The binder lies across a mixed surface. Part of it is the exposed edge of a strand, part is greasy ground lined with aromatic and aliphatic side chains, and around these sit loops and helices carrying lysines, arginines and a glutamate. The target is prophage minor tail protein Z (GPZ), a protein associated with phage tails. The structures and binding outcomes described here all come from computation; none has been measured in a laboratory.

Target sequence: MITYEYDRNTLARVEKKLGSLKSEAPKALKNAINQTAKQARKDLATEAQKTYVVKSGRFNKAMTIKNATQGSLEAIIKATGAPMELKDYKVSPATARTGANRPDLTKAKVLKAGSMKGLQKGNIKAFVAKFSSGHASVAQRRGSARLPLKVLFSNSIPKMLGNEKRVYGIVRPTIEQNLQENVDKQVRKILEA

Starting binder: MDKEELQDYFSQVINEFINDDDDDDFFSVTPDEFREEAKKRFGKKLSPGDLQEVIEMFEKKFR

Modelled complex:
């Protein structure tokens, strides 16, 4: 869950700028915060899509916005989702292979900038397997027994969106700048009406 | 149990298998491990039928 809140000094500054129209400050802030949250959702999805090898649209679909009201003056971007199967990132080969077409080592990566990593734990290699359900996964034997297979996962969309180094931390300065710009726009709109 | 509740419980069980903070890494889950973790976490909270629905979400997919 990603929460955006205004700085308490921001309300006072908006009231000062509005002067005799200071009763409009909560409305101006609500509108600015909500526009900022809409921009933030888009910017988060764009940055996450640039960072992770995840199918297009999944970051947007995972986020919802609870809009600010004049009373709350807080917008919340909530992201939901379980850890994703490794197959939903980049895997090579991406399909089950047998015989001479089978590579020595199946590889995967989660980051667009990252190198493909060989999927091996000790002597046990992972591979794309198709289950009797029809579902395909990156899977690995637990030991010498053929079954049950271990299914490989990586992080969830909420954890990816909230990553300080790779996504949220990069987008945060833009969110702060957009709030200031949207506040100024709302104040100007009120003063010029 | 509606689908949104089922997905939420499923997600909470899978999240217990995350072992580090690095997004570049991965982890593994077996049907047996999922079943045991679901029982451990929700065995007292959920009815046996609801718990079995959560467990079957994993087991039917990966069987």
């Amino acid at each position: 869950m990603i929460t955006y809140e205004y700085d308490r000094n921001t309300l006072a500054r908006v009231e000062k700028k509005l002067g005799s129209l200071k009763s409009e400050a909560p409305k101006a802030l609500k509108n600015a915060i909500n526009q900022t949250a809409k921009q933030a959702r888009k910017d988060l999805a764009t940055e996450a899509q640039k960072t992770y090898v995840v199918k297009s649209g999944r970051f947007n679909k995972a986020m919802t916005i609870k809009n600010a009201t004049q009373g709350s003056l807080e917008a919340i971007i909530k992201a939901t989702g379980a850890p994703m199967e490794l197959k939903d990132y980049k895997v090579s080969p991406a399909t089950a292979r047998t015989g001479a077409n089978r590579p020595d080592l199946t590889k995967a990566k989660v980051l667009k900038a990252g190198s493909m990593k060989g999927l091996q734990k000790g002597n046990i290699k992972a591979f794309v397997a198709k289950f009797s359900s029809g579902h395909a996964s990156v899977a690995q034997r637990r030991g010498s027994a053929r079954l049950p297979l271990k299914v490989l996962f990586s992080n969830s969309i909420p954890k990816m969106l909230g990553n300080e180094k790779r996504v949220y931390g990069i987008v945060r300065p833009t969110i702060e700048q957009n709030l200031q710009e949207n506040v100024d726009k709302q104040v100007r709109k009120i003063l010029e009406a | 149990m509606d689908k949104e509740e089922l997905q939420d419980y499923f997600s909470q069980v899978i999240n217990e298998f995350i072992n580090d903070d690095d997004d570049d890494d991965f982890f593994s889950v077996t049907p047996d491990e999922f079943r045991e973790e679901a029982k451990k976490r929700f065995g007292k909270k959920l009815s046996p039928g609801d718990l079995q629905e959560v467990i079957e979400m994993f087991e039917k997919k990966f069987r």

How does the starting binder meet this surface? In the model, its short strand, Phe27 to Val29, pairs with target Val151 and Phe153. Phe62, on helix 3, sits among target Glu85, Phe131, His135, Val151 and Phe153. Helix 1 lies over target Ala82 and Pro83, while an acidic loop runs near target Lys117. This is the first working design, and each design below is compared with the working design of its moment.

## Thr30 to Asn with Lys61 to Ala

What happens when a loop residue and a helix 3 residue change together, Thr30 to Asn and Lys61 to Ala? Predicted affinity is much lower, and the working design stays as it is. Before the edits, binder Lys61 forms a salt bridge with target Glu85 and packs against His135, while Thr30 rests on target Lys150. Afterward the model finds no placement it trusts. Alanine has neither the charge nor the length to replace lysine, which may explain part of the loss, but the pair can't be separated here.

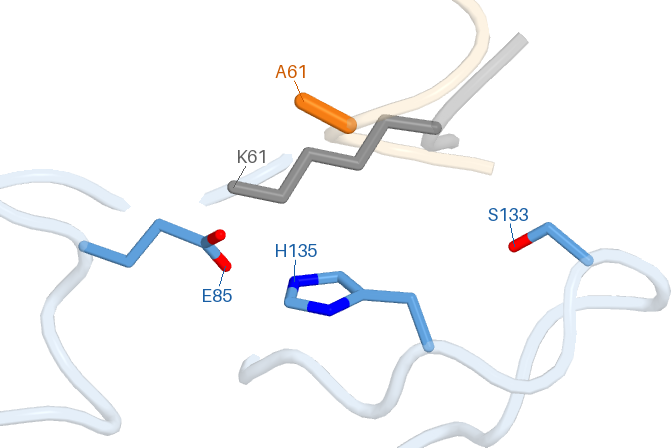
Binder Lys61 (gray) to Ala (orange), laid onto the earlier design's pose, with target Glu85, Ser133 and His135 in blue. The close-ups each come from a single predicted structure, whose polar contacts are dashed; the discussion ignores those that don't recur across predictions.

## Ile14 to Trp

Can helix 1 carry a much larger side chain at position 14? Ile14 to Trp is expected to hurt, and the edit is dropped. Isoleucine packs against target Pro83 and Phe153. With tryptophan, the predicted complex no longer settles with confidence. A likely reason is size: the space that suits isoleucine may not admit a bulky double ring.

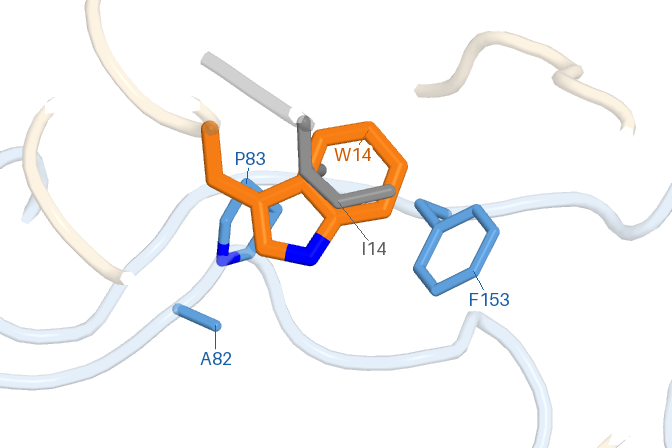
Binder Ile14 to Trp, near target Ala82, Pro83 and Phe153.

## Arg63 to Leu

What if the last residue gives up its charge, Arg63 to Leu? This brings a predicted gain, and leucine is carried forward. Arg63 touches target Ser132 and Ser133 through its backbone; Leu63 keeps a backbone hydrogen bond to Ser132 only. The contacts at this position therefore don't explain the improvement. Elsewhere, binder Asn19 gains a backbone hydrogen bond to target Lys159, and Thr30 now packs on Arg142, though whether these shifts cause the gain is unclear.

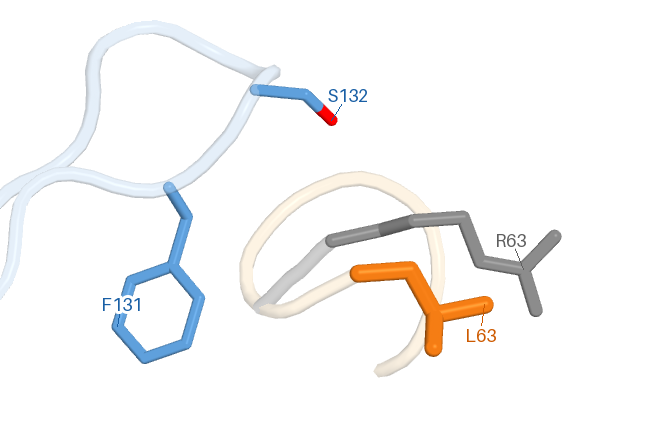
Binder Arg63 to Leu, beside target Phe131 and Ser132.

## Lys61 to His

Would a histidine serve at position 61, tested this time on its own? Lys61 to His gives a predicted loss, so lysine stays. In the working design, Lys61 pairs with target Glu85, packs on His135 and makes a backbone hydrogen bond to Ser133. The histidine variant yields no dependable pose. Histidine is shorter than lysine and mostly uncharged at neutral pH, so it is probably a poorer partner for the glutamate.

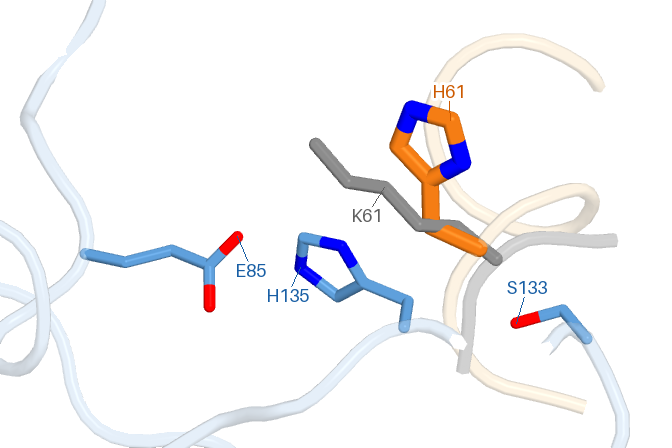
Binder Lys61 to His, facing target Glu85, Ser133 and His135.

## Pro31 to Met

Helix 2 begins with a proline. Does a longer, flexible side chain do better there? For Pro31 to Met the answer is a large predicted loss, and proline remains. Pro31 only grazes target Pro148 and Leu149, yet with methionine the model can't place the binder confidently. So light a contact does not account for so large a drop, and the cause stays open.

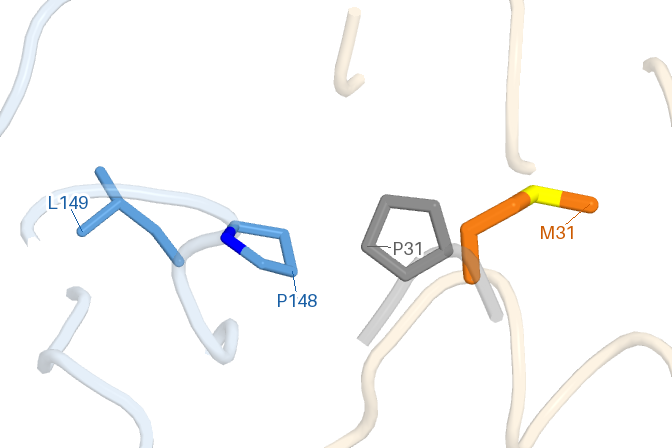
Binder Pro31 to Met, near target Pro148 and Leu149.

## Asn15 to Glu with Thr30 to Asp

Now two negative charges arrive at once: Asn15 to Glu on helix 1 and Thr30 to Asp in the loop before helix 2. What should that do? Predicted affinity is far higher, and both edits join the working design. Glu15 packs on target Pro83, just as Asn15 does. Asp30 makes the more visible change, forming salt bridges with target Arg142 and Lys150 where threonine only packs. Opposite charges attract, so Asp30 plausibly contributes, but the edits come together and neither can claim the gain. The acidic loop also shifts, with Asp23 now pairing with target Lys165.

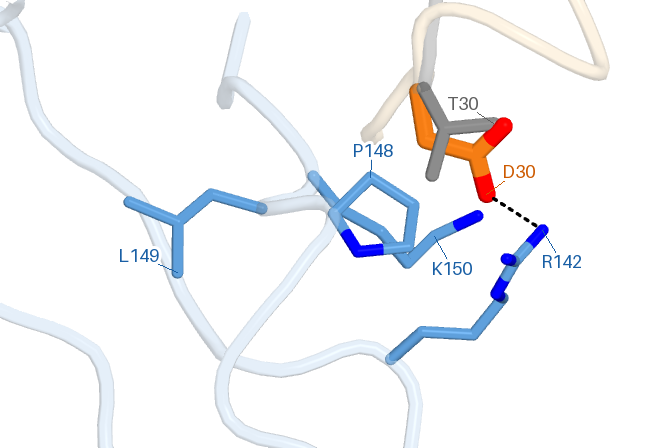
Binder Thr30 to Asp, near target Arg142, Pro148, Leu149 and Lys150.

## Leu63 to Val

Leucine and valine are both greasy and differ little in size. Does the chain end notice Leu63 to Val? The model says it does: a large predicted loss, and leucine is kept. Leu63 has backbone hydrogen bonding to target Ser132, whereas Val63 holds no lasting contact with the target. The acidic loop rearranges too, as Asp23 trades Lys165 for Arg166. Why so small a change in side chain should loosen the chain end isn't clear from the contacts.

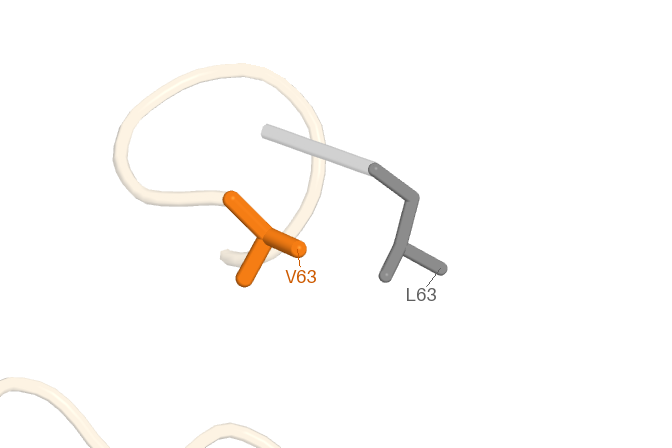
Binder Leu63 to Val, with the earlier binder laid onto the variant's pose; no target residue is close enough to be drawn.

## Asp20 to Asn

What does the negative charge at position 20 contribute? Asp20 to Asn keeps nearly the same shape and removes the charge. It is expected to hurt badly, and aspartate stays. The contact seen for Asp20 is a backbone hydrogen bond to target Lys159, which the edit doesn't directly remove, yet the variant has no reliable pose. Losing a negative charge near a lysine may matter, though the contacts don't prove it.

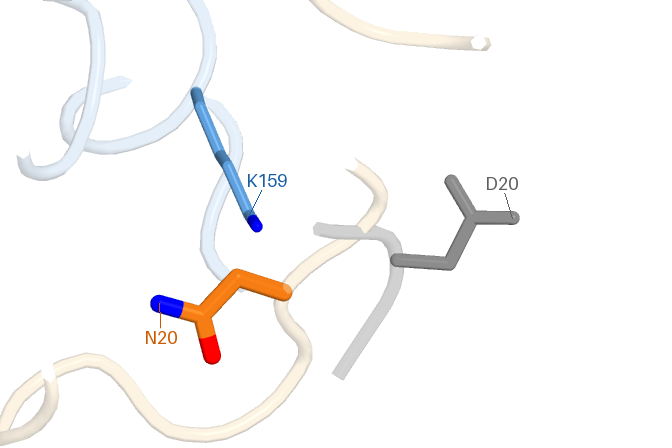
Binder Asp20 to Asn, near target Lys159.

## Asp20 to Leu

And if position 20 turns greasy instead, with Asp20 to Leu? Again there is a large predicted loss, and the working design is unchanged. The same backbone hydrogen bond to target Lys159 is there beforehand, and again no trustworthy placement follows. Leucine and asparagine are quite different, but both lack aspartate's charge, which fits the earlier suspicion without settling it.

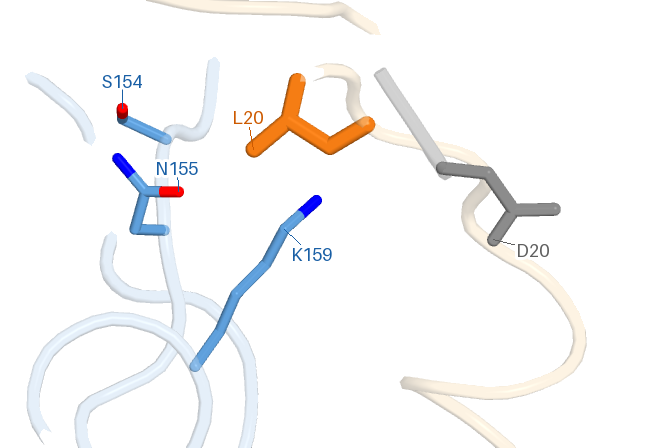
Binder Asp20 to Leu, near target Ser154, Asn155 and Lys159.

## Phe27 to Thr with Phe62 to Thr

How much do the two phenylalanines matter, one on the strand and one on helix 3? Exchanging Phe27 to Thr and Phe62 to Thr together makes predicted affinity far lower, so both rings stay. Thr27 keeps its backbone pairing with target Phe153 but loses the packing on Pro83, Phe153 and Ser154. Thr62 still reaches Phe131 but leaves Glu85, His135, Val151 and Phe153. Small, more polar threonines probably fill this greasy ground poorly, although the pair doesn't show which loss weighs more.

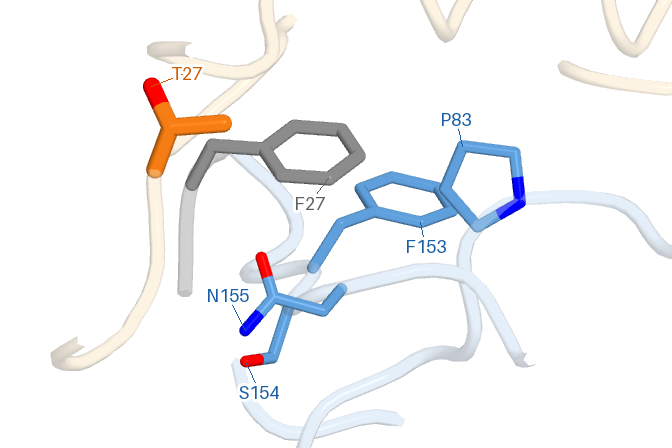
Binder Phe27 to Thr, beside target Pro83, Phe153, Ser154 and Asn155.

## Phe62 to Leu

Is it enough for position 62 to be greasy, or does it want the ring? Phe62 to Leu, alone, brings a large predicted loss, and phenylalanine holds its place. The ring packs among target Glu85, Phe131, His135, Val151 and Phe153; with leucine, confidence in the pose disappears. Leucine is hydrophobic but smaller and not aromatic, so it likely fills the site less well.

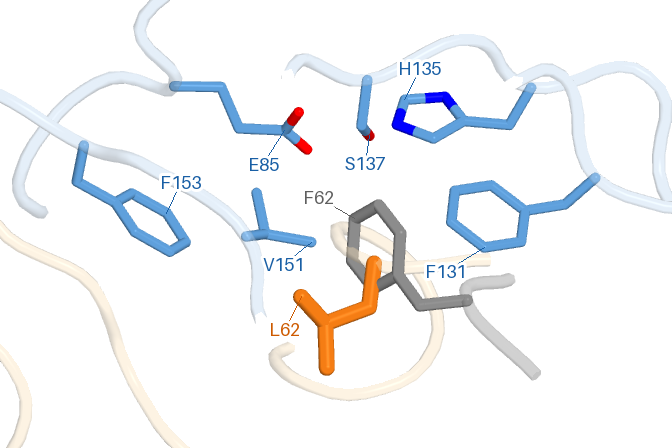
Binder Phe62 to Leu, among target Glu85, Phe131, His135, Ser137, Val151 and Phe153.

## Glu33 to Phe with Lys61 to Leu

Can two charged positions be made greasy, Glu33 to Phe on helix 2 and Lys61 to Leu on helix 3? Together they are expected to hurt greatly, and neither is kept. In the working design, Glu33 forms a salt bridge with target Lys150 and Lys61 forms one with Glu85. The edited binder has no confident position on the target. Neither new side chain can carry a charge, so both pairings would be lost, but their separate shares remain unknown.

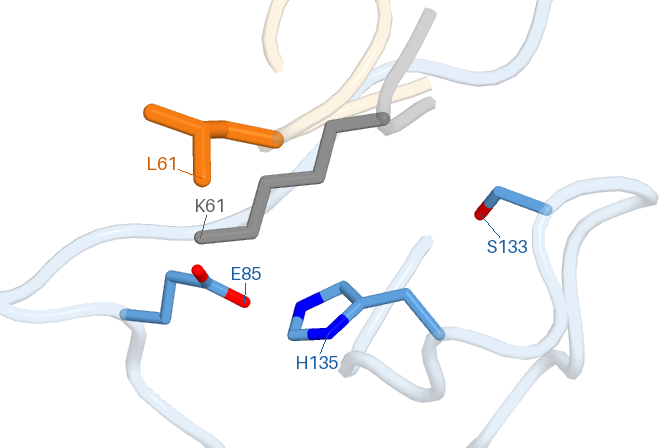
Binder Lys61 to Leu, laid onto the earlier design's pose, near target Glu85, Ser133 and His135.

## Ile18 to Arg

What about the reverse, a greasy loop residue made long and positive? Ile18 to Arg brings a predicted gain, even with a target lysine nearby, and arginine is carried forward. Ile18 packs on target Pro83 and Lys159. The Arg18 side chain instead hydrogen-bonds to the backbone of Ser154 and to Asn155, while still packing on Lys159 despite their like charges. These new polar contacts may outweigh the repulsion. Some backbone contacts in the loop are lost in exchange, including that of Asn19 with Lys159.

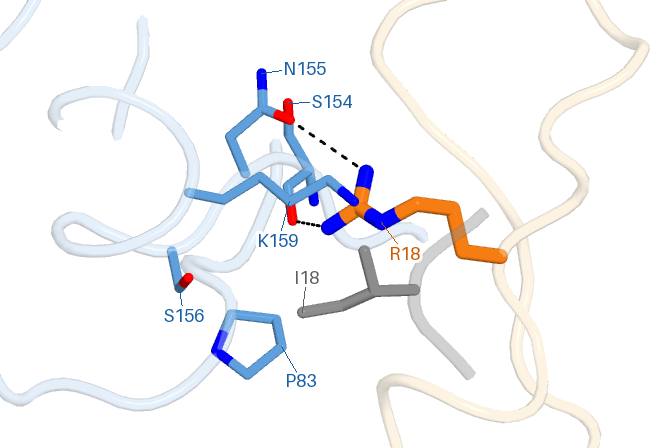
Binder Ile18 to Arg, near target Pro83, Ser154, Asn155, Ser156 and Lys159.

## Ile14 to Met with Leu63 to Asn

Do positions 14 and 63 accept other side chains, Ile14 to Met and Leu63 to Asn together? Predicted affinity is about level, so the working design stands. Met14 packs on target Pro83 and Phe153 as isoleucine does, and Asn63 keeps its backbone bonding to Ser132. Elsewhere contacts are traded: Ser11 gains a hydrogen bond to the backbone of Ala82, while Asp25 loses its salt bridge with Arg166. One edit could still be masking the other.

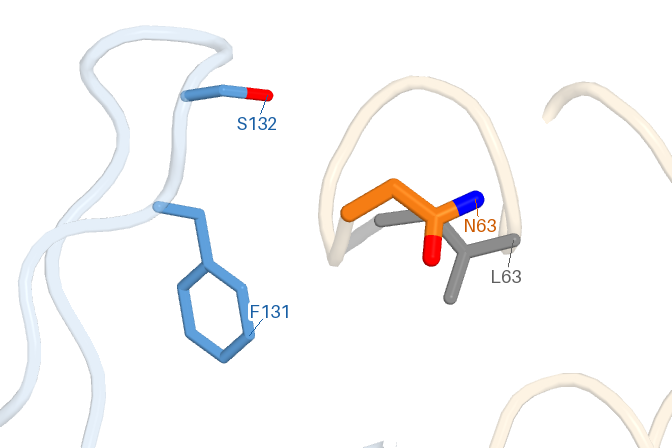
Binder Leu63 to Asn, beside target Phe131 and Ser132.

## Asp2 to Ser

Finally, does a charge near the start of the chain matter? Asp2 to Ser makes no real difference to the prediction, and aspartate is retained. Neither side chain has a steady contact with the target, which fits the flat result.

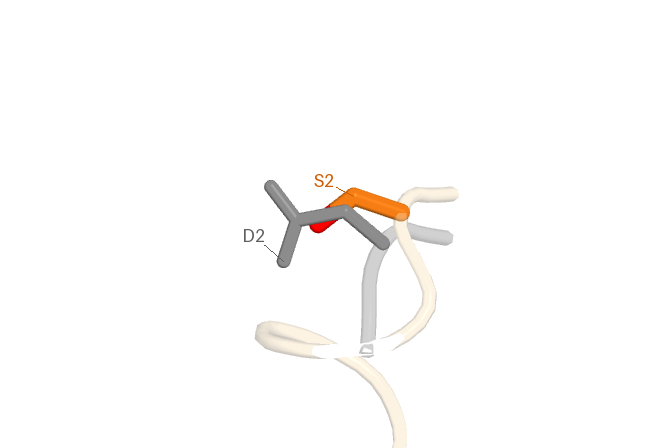
Binder Asp2 to Ser, with no target residue close enough to be drawn.

The best design overall is therefore the one with Glu15, Arg18, Asp30 and Leu63, and its predicted affinity is far higher than the starting binder's.

Final binder: MDKEELQDYFSQVIEEFRNDDDDDDFFSVDPDEFREEAKKRFGKKLSPGDLQEVIEMFEKKFL

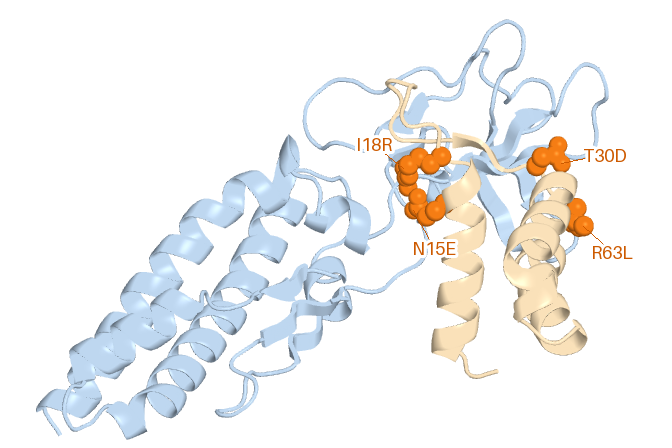
The whole final complex, target pale blue and binder pale orange, with the side chains that differ from the start as orange spheres.

## What this target wants from a binder

The predictions favor a large aromatic at position 62, set among target Phe131, His135, Val151 and Phe153; threonine, tested with a second edit, and leucine, tested alone, both lose heavily. Phe27 probably helps too, though it was never tested alone. Position 61 favors a long, positive side chain facing target Glu85, since alanine, histidine and leucine all do worse there.

At position 14, a medium-sized greasy side chain suits target Pro83 and Phe153, and tryptophan is best avoided. Asp30 looks well matched to target Arg142, though its gain arrived together with Glu15. Arg18 is favored beside Ser154 and Asn155. Keep Asp20 and Pro31, even though their contacts don't fully say why. At position 63, leucine is favored over arginine and valine, while asparagine appears tolerable alongside Met14.

The broader lesson is to match charge with opposite charge, fill the greasy ground with rings of the right size, and leave the strand pairing with target Val151 and Phe153 intact.